# A minibinder against ribosomal RNA large subunit methyltransferase H

The target, from a Rhodobiaceae bacterium: MVIKIIYIGNTKNNLNGIYQDYTSRIKNIKKTIGLKDIIFKEIKNSNKKNIREIKEEESIKLLNQRTNESLNILLDRKGKKIDSIKFSNLFYEQSLINKNINFFIGGSNGLKEEYHKDFDKIISFGDLTWPHKMFKIMLLEQIYRSITIINKHPYHK

The starting design, a 90-residue minibinder: SLEERYEKVFKKILKKYEKSNSKVGRIAKRVIKALIKALKNGEEPIIVLVREGFDVAEGLEDVDEDVSDFFQEFFDELVDVLDEYLEERQ

Structure prediction before any mutation:
């Protein structure tokens, strides 16, 4: 299983060390689910002038990164709220069928809602709007928690 | 130390909420206190902030626009401070 985190954003933040620490922690516990790697892919923000065009361009850029061999999950405030147990079930189910996971994170304006149907799942970390830098670490924490839950209970869903 | 300096920065932010008895004010104080404790204990503050963020989301129901805007600005401010801390720590 390869997990790819595809996000709209611009370069350079001080959090690369934190992302590496999380990736390292996850790799140290990965053997139970066959996780090979976690890959980050940055897609540049739209340079359009109005919000409608920004949302359209960024939506299309993310959609173009979907793959058939992966479960394509959009992270969006309007998605289904998910707890750590339900999140862990996603990883367990994908591990049983050897399918990769792509997570998609839009820019600050989000995606056009009409494109939500073109992802396999849409999930939410609650009703609040999170800082973009914080949101990626929130995803990594949930991935870590999910693998930890699976490792403790390898015979349970 | 660098950590003691940032403890003081967060204590200054905490003072904004010391007289607040609202649910939002109590949550804000709790989050900031957790960051101060993380700095004292050598825990990674950005990870503590993320965990507090999940607790905040679980503790809030039917969030209106004013509450959402407050927490967006609140977490933006805390992330900005922690970005500075991480930059200086490198």
């Amino acid at each position: 299983m390869v997990i790819k985190i595809i996000y709209i954003g611009n370069t350079k933040n001080n959090l690369n060390g934190i992302y590496q620490d999380y990736t390292s922690r996850i790799k140290n516990i990965k053997k139970t689910i066959g996780l090979k790697d976690i890959i980050f892919k940055e897609i540049k923000n739209s340079n359009k002038k109005n919000i409608r065009e920004i949302k359209e361009e960024e939506s299309i850029k993310l959609l173009n990164q979907r793959t058939n061999e992966s479960l394509n999950i959009l992270l969006d405030r309007k998605g289904k709220k998910i707890d750590s147990i339900k999140f862990s079930n996603l990883f367990y189910e994908q591990s049983l069928i050897n399918k990769n996971i792509n997570f998609f994170i839009g820019g600050s304006n989000g995606l056009k809602e009409e494109y939500h149907k073109d992802f396999d799942k849409i999930i939410s970390f609650g009703d609040l709007t999170w800082p973009h830098k914080m949101f990626k670490i929130m995803l990594l924490e949930q991935i870590y928690r999910s693998i930890t839950i699976i490792n403790k209970h390898p015979y349970h869903k | 130390s660098l950590e003691e300096r940032y403890e003081k920065v967060f204590k200054k932010i905490l003072k904004k909420y010391e007289k607040s008895n609202s649910k939002v004010g109590r949550i804000a104080k709790r989050v900031i206190k957790a960051l101060i404790k993380a700095l004292k204990n050598g825990e990674e503050p950005i990870i503590v902030l993320v965990r507090e963020g999940f607790d905040v989301a679980e503790g809030l129901e039917d969030v209106d626009e004013d509450v959402s805007d407050f927490f967006q600005e609140f977490f933006d401010e805390l992330v900005d401070v922690l970005d500075e801390y991480l930059e200086e720590r490198q």

The site on the target has a largely nonpolar middle, including Leu128, Trp130, Pro131, Met134, Ile137 and Met138. Around it lie Asn14, Ile18 and Tyr22, and the charged Asp127, Lys133, Glu141 and Arg145. The binder covers it mainly with helices 3 and 4.

All structures and binding changes here are computed, and none has been confirmed by measurement. Each mutant is made from, and compared with, the working design, meaning the best so far.

## The end of helix 4

Changing glutamate 87 to arginine has a positive predicted effect. Both side chains rest against target Asn14, but now binder Asp83 gains a hydrogen bond to that residue's backbone, and binder Leu86 meets target Leu15. Arginine may help the helix end settle against this loop. The mutant becomes the working design.

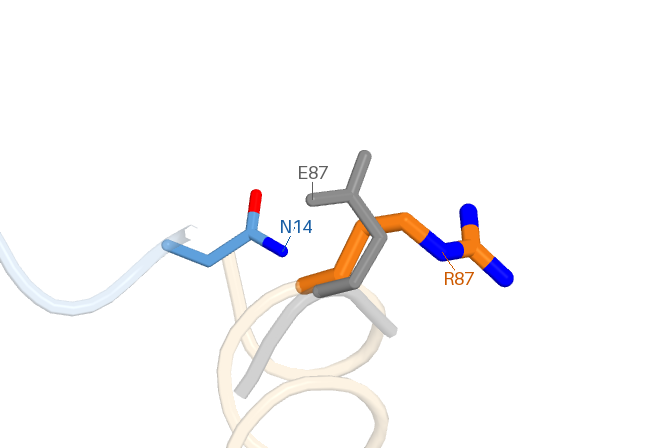
Glutamate 87 to arginine beside target Asn14, with the old side chain gray, the new one orange and target residues blue. Here and below, any dashes link polar atoms that lie close in one sampled model; the text goes by what most predictions agree on, which may be fewer bonds.

## Helix 3 and its neighbors on helix 4

With alanine 57 to aspartate and glutamine 72 to aspartate, the mutant is expected to be a weaker binder. Asp57 keeps alanine's contact with target Trp130 and adds hydrogen bonds to the backbone of Asp127 and Leu128. Position 72 moves from target Thr129 to Pro131. The binder shifts, however, and its Glu44 and Ile47 leave target Ile18 and Tyr22, so local gains may be paid for elsewhere.

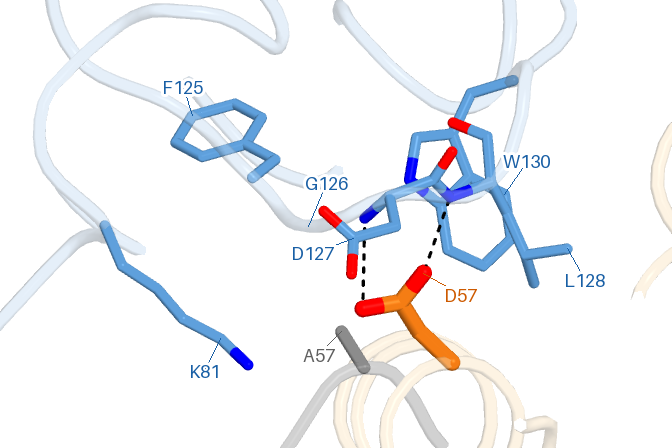
Alanine 57 to aspartate, with target Gly126, Asp127, Leu128 and Trp130.

Valine 50 to lysine, together with leucine 86 to glutamine, has a strongly negative predicted effect. Val50 nestles among target Met134, Ile137, Met138 and Glu141, whereas lysine retains only Glu141. Gln86 gives up target Leu15 and hydrogen-bonds to Asp21, and the binder shifts. Lost nonpolar packing is a plausible cause, though either substitution could be responsible.

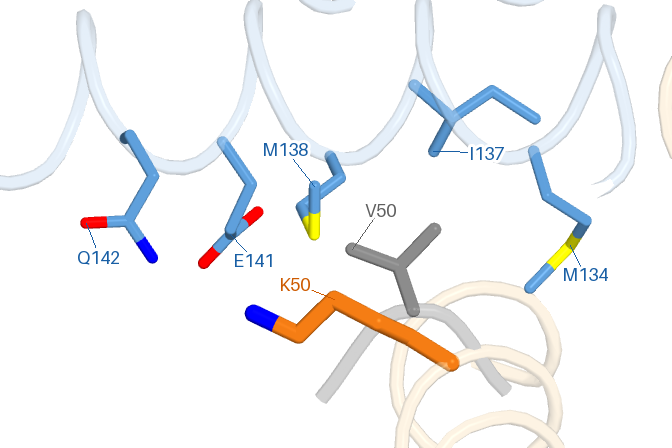
Valine 50 to lysine, with target Met134, Ile137, Met138 and Glu141.

For glycine 53 to alanine, the predicted effect is neutral. Glycine only grazes target Trp130 and Met134, while the added methyl group lies against Trp130. Contacts with target Pro131 and Leu15 are lost elsewhere, perhaps cancelling the gain. Glycine stays.

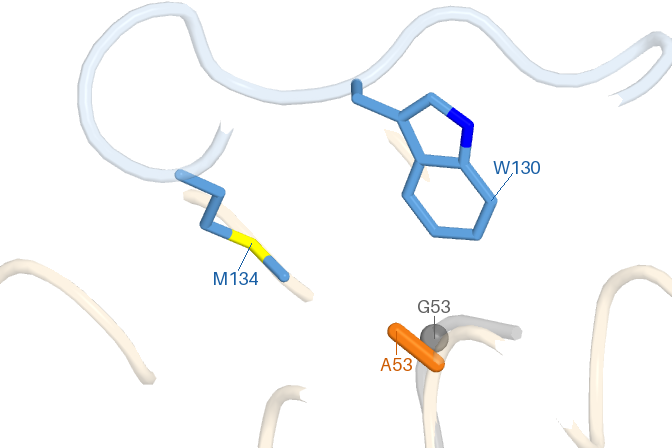
Glycine 53 to alanine, near target Trp130 and Met134.

Combining valine 50 to phenylalanine with aspartate 83 to histidine is expected to give a much weaker binder. No reliable arrangement of the complex emerges, so the new contacts cannot be read. Phenylalanine may be too large for valine's place, and histidine lacks the negative charge that Asp83 pairs with target Lys133. It may also disturb the hydrogen bonds to target Asn14.

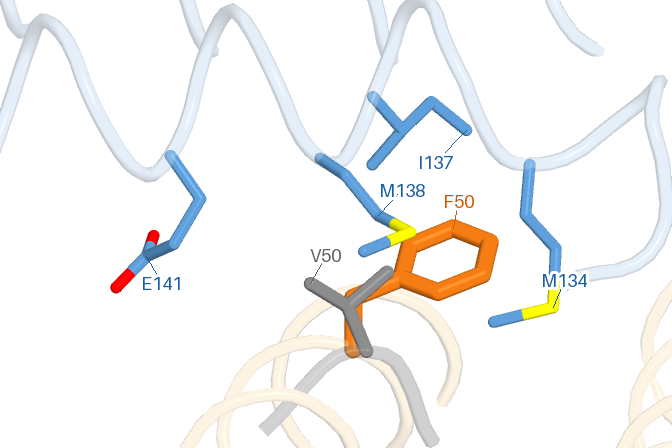
Valine 50 to phenylalanine, with target Met134, Ile137, Met138 and Glu141.

On its own, alanine 57 to aspartate has a negative predicted effect. The backbone hydrogen bonds form again, but the carboxylate sits near the like charge of target Asp127, and the binder shifts much as before. This substitution could therefore account for the earlier double mutant's result without Asp72.

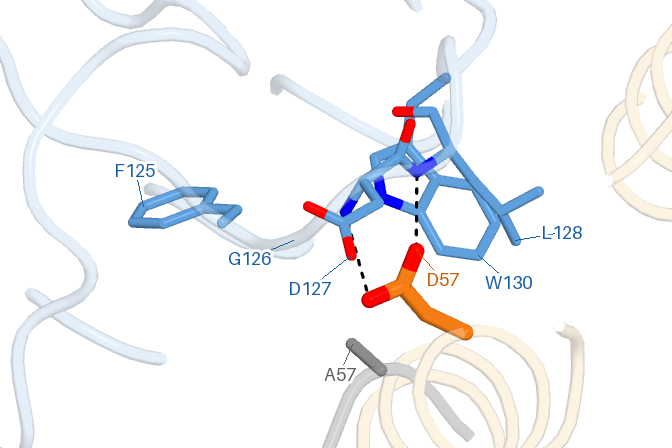
Alanine 57 to aspartate, beside target Asp127, Leu128 and Trp130.

## The polar edges of the site

The mutant with serine 68 to glutamine is expected to be a weaker binder. Serine sits lightly against the target loop from Asp127 to Thr129, while glutamine reaches to target Arg77 for a hydrogen bond. An exposed hydrogen bond competes with water and may not repay the cost of immobilizing a longer side chain.

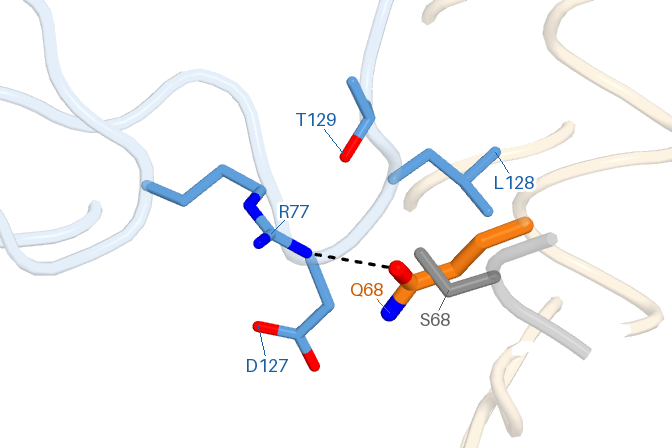
Serine 68 to glutamine, with target Arg77, Asp127, Leu128 and Thr129.

Isoleucine 47 to alanine leaves predicted binding about the same. Its contact with target Tyr22 disappears and the binder shifts, breaking the salt bridge from binder Arg51 to target Glu141. Binder Ile46 takes over at Tyr22, which may compensate. The working design keeps Ile47.

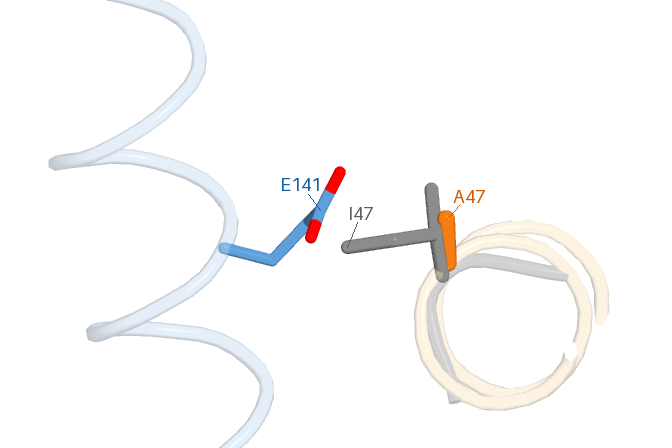
Isoleucine 47 to alanine near target Glu141, with the old binder superimposed on the new pose.

When arginine 51 changes to glutamate, the predicted effect is negative. Arginine pairs with target Glu141 despite the nearby positive Arg145. Glutamate pairs with Arg145 instead, and the binder shifts, drawing its Phe54 off Glu141. The two salt bridges do not appear interchangeable.

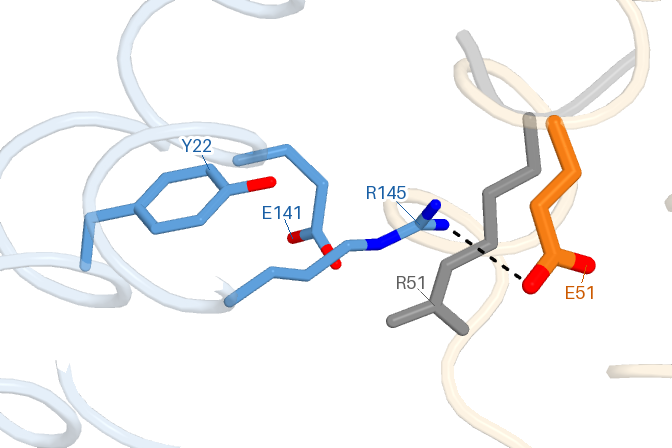
Arginine 51 to glutamate, with target Tyr22, Glu141 and Arg145.

A weaker binder is also expected from arginine 87 to serine. The short side chain scarcely reaches target Asn14, and binder Asp83 loses a backbone hydrogen bond to that residue. Length alone seems insufficient to explain arginine's advantage, since the original glutamate also reached Asn14.

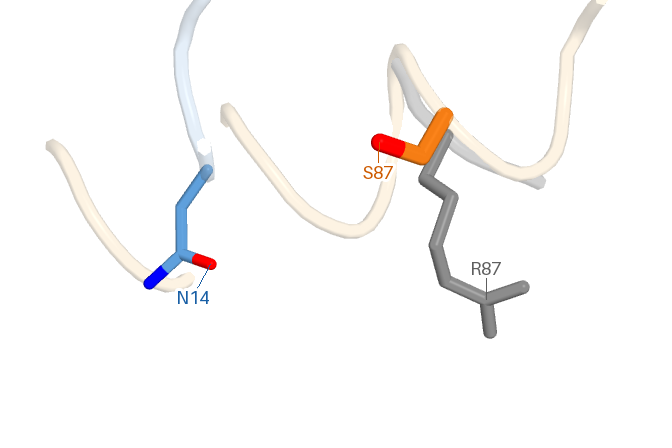
Arginine 87 to serine near target Asn14, with the old binder overlaid on the new pose.

Aspartate 80 to valine has a large negative predicted effect. Aspartate forms a salt bridge with target Lys133, which valine hardly touches, and contacts with target Ile18 and Tyr22 are lost too. Removing the charge probably matters, as may valine's poorer fit to a helix.

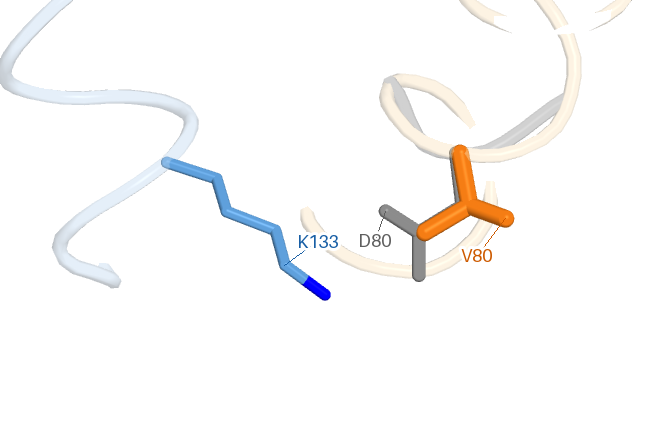
Aspartate 80 to valine near target Lys133, with the old binder placed on the new pose.

## The packing faces of both helices

With glutamine 72 to methionine and valine 79 to methionine, the mutant is expected to be a stronger binder. Gln72 touches target Thr129, and Met72 extends this to Trp130 and Pro131. Met79 keeps valine's contacts with target Lys133 and Met134 and trades Pro131 for Leu15, which binder Leu86 releases. Long, flexible, nonpolar side chains plausibly suit this uneven surface, though the credit cannot be divided. Both substitutions enter the working design.

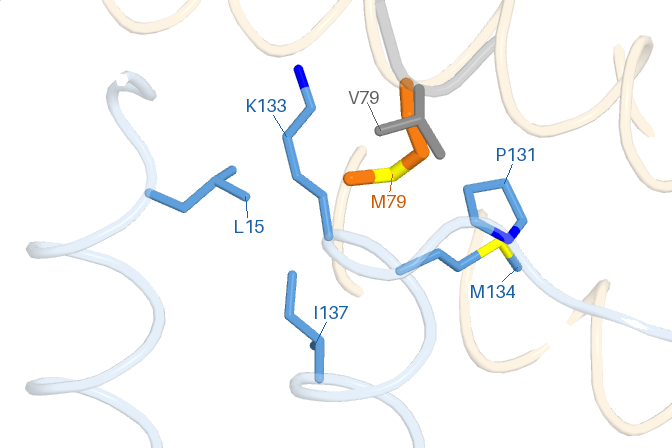
Valine 79 to methionine, with target Leu15, Pro131, Lys133 and Met134.

The predicted effect of isoleucine 47 to tryptophan plus methionine 79 to valine is negative. Trp47 leaves target Tyr22 for Arg25 and hydrogen-bonds to Glu141. Val79 falls short of target Leu15, and binder Asp83 loses a hydrogen bond to Asn14. This fits a role for methionine's reach, but the bulky tryptophan could equally be the cause.

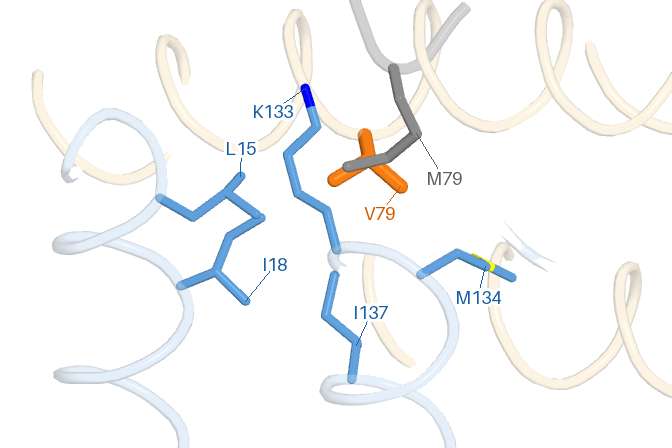
Methionine 79 to valine, with target Leu15, Lys133 and Met134.

Phenylalanine 54 to leucine, paired with arginine 87 to glutamate, is expected to make a weaker binder. Leu54 retains target Met138, Glu141 and Arg145 and adds Phe125 and Gln142. Glu87, however, only brushes target Asn14, and binder Asp83 loses its hydrogen bond to that residue's backbone. Undoing the earlier gain at 87 may be explanation enough, leaving leucine's own effect unknown.

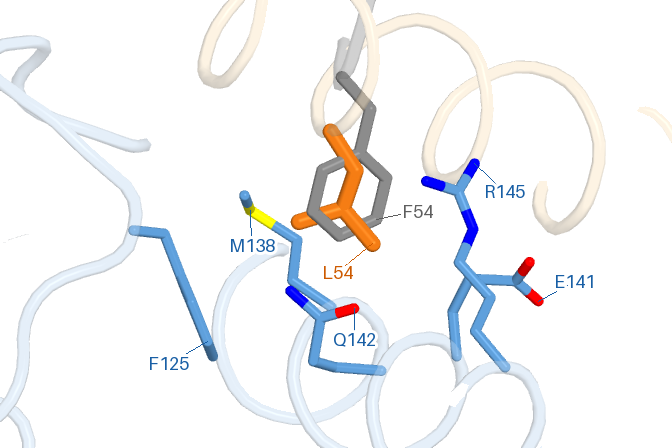
Phenylalanine 54 to leucine, with target Phe125, Met138, Glu141, Gln142 and Arg145.

## Helix 3 around target Trp130 and Glu141

Together, arginine 51 to glutamate and glycine 53 to alanine have a negative predicted effect. Ala53 again lies against target Trp130, while Glu51 replaces the salt bridge to target Glu141 with a meeting of like charges. The earlier single mutants point to the charge reversal as the likelier cause.

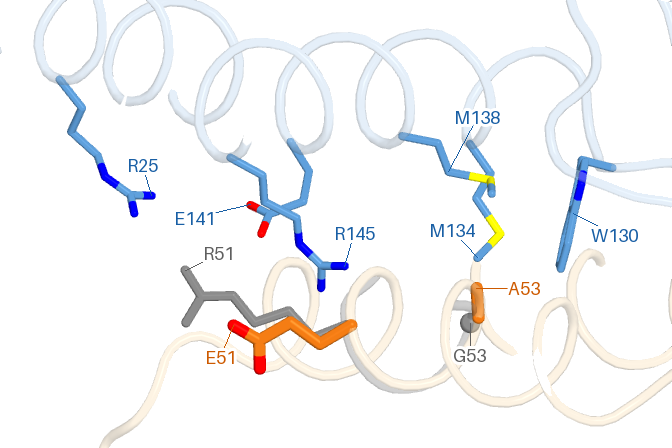
Arginine 51 to glutamate and glycine 53 to alanine, with target Trp130, Glu141 and Arg145.

Glycine 53 to isoleucine is expected to yield a far weaker binder. Isoleucine presses on target Trp130, Met134 and Met138, which glycine only skims. The binder shifts, and its Ile46 and Val50 lose target Ile137 and Met138, respectively. The gap seems to hold a methyl group, while a larger side chain acts as a wedge.

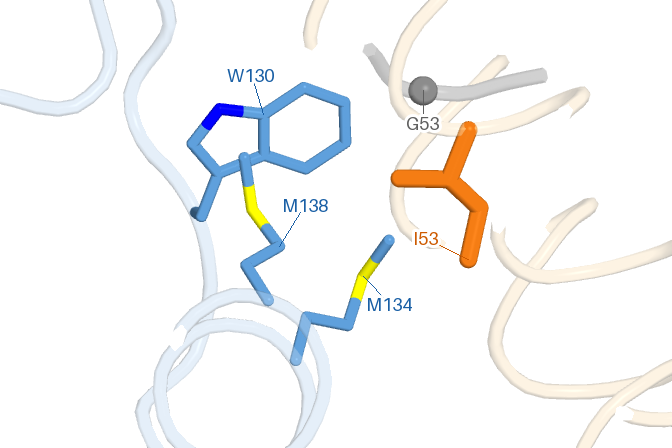
Glycine 53 to isoleucine, with target Trp130, Met134 and Met138.

In the present working design, alanine 57 to aspartate has a roughly neutral predicted effect. Aspartate again hydrogen-bonds to the backbone of target Asp127 and Leu128, this time with no shift or close charge repulsion. The methionines may steady the binder, so that the same substitution costs less. Alanine is kept.

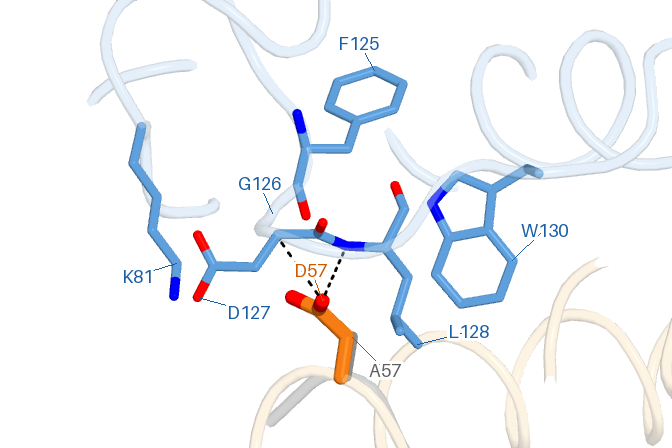
Alanine 57 to aspartate, with target Gly126, Asp127, Leu128 and Trp130.

## The complete interface

The best design carries glutamate 87 to arginine, glutamine 72 to methionine and valine 79 to methionine. It is expected to be a much stronger binder than the start, and its interface is modelled with confidence.

Its sequence: SLEERYEKVFKKILKKYEKSNSKVGRIAKRVIKALIKALKNGEEPIIVLVREGFDVAEGLEDVDEDVSDFFMEFFDELMDVLDEYLRERQ

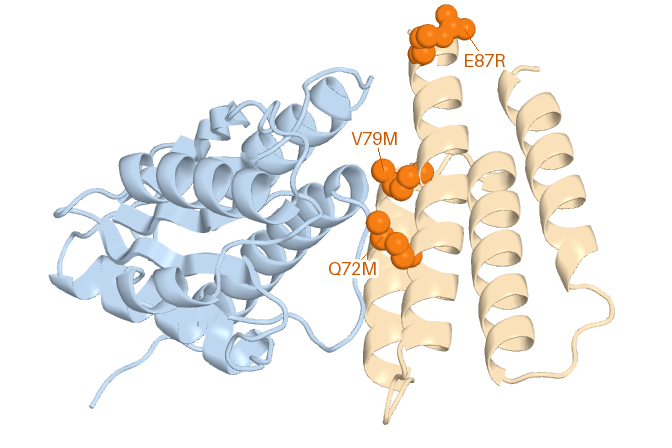
The final complex, with the target pale blue, the binder pale orange and the side chains that differ from the start as orange spheres.

The predictions favor nonpolar packing across the target's middle. Binder Val50 sits on target Ile137 and Met138, Phe54 on Met138, and Phe75 on Trp130, Pro131 and Met134, although none of these is tested alone. Methionines at 72 and 79, favored as a pair, extend the cover from target Thr129 to Leu15. Position 53 needs glycine or alanine, and small side chains serve at 57 and 68, while 47 tolerates trimming.

At the edges, the predictions favor binder Arg51 facing target Glu141, aspartates at 80 and 83 near Lys133, and Arg87 alongside Asp83 at Asn14. They argue against bulk at 53, charge reversal at 51, removing the acid at 80 and, less certainly, charged or large side chains at 50. They also argue against new contacts that push the binder off those it already makes.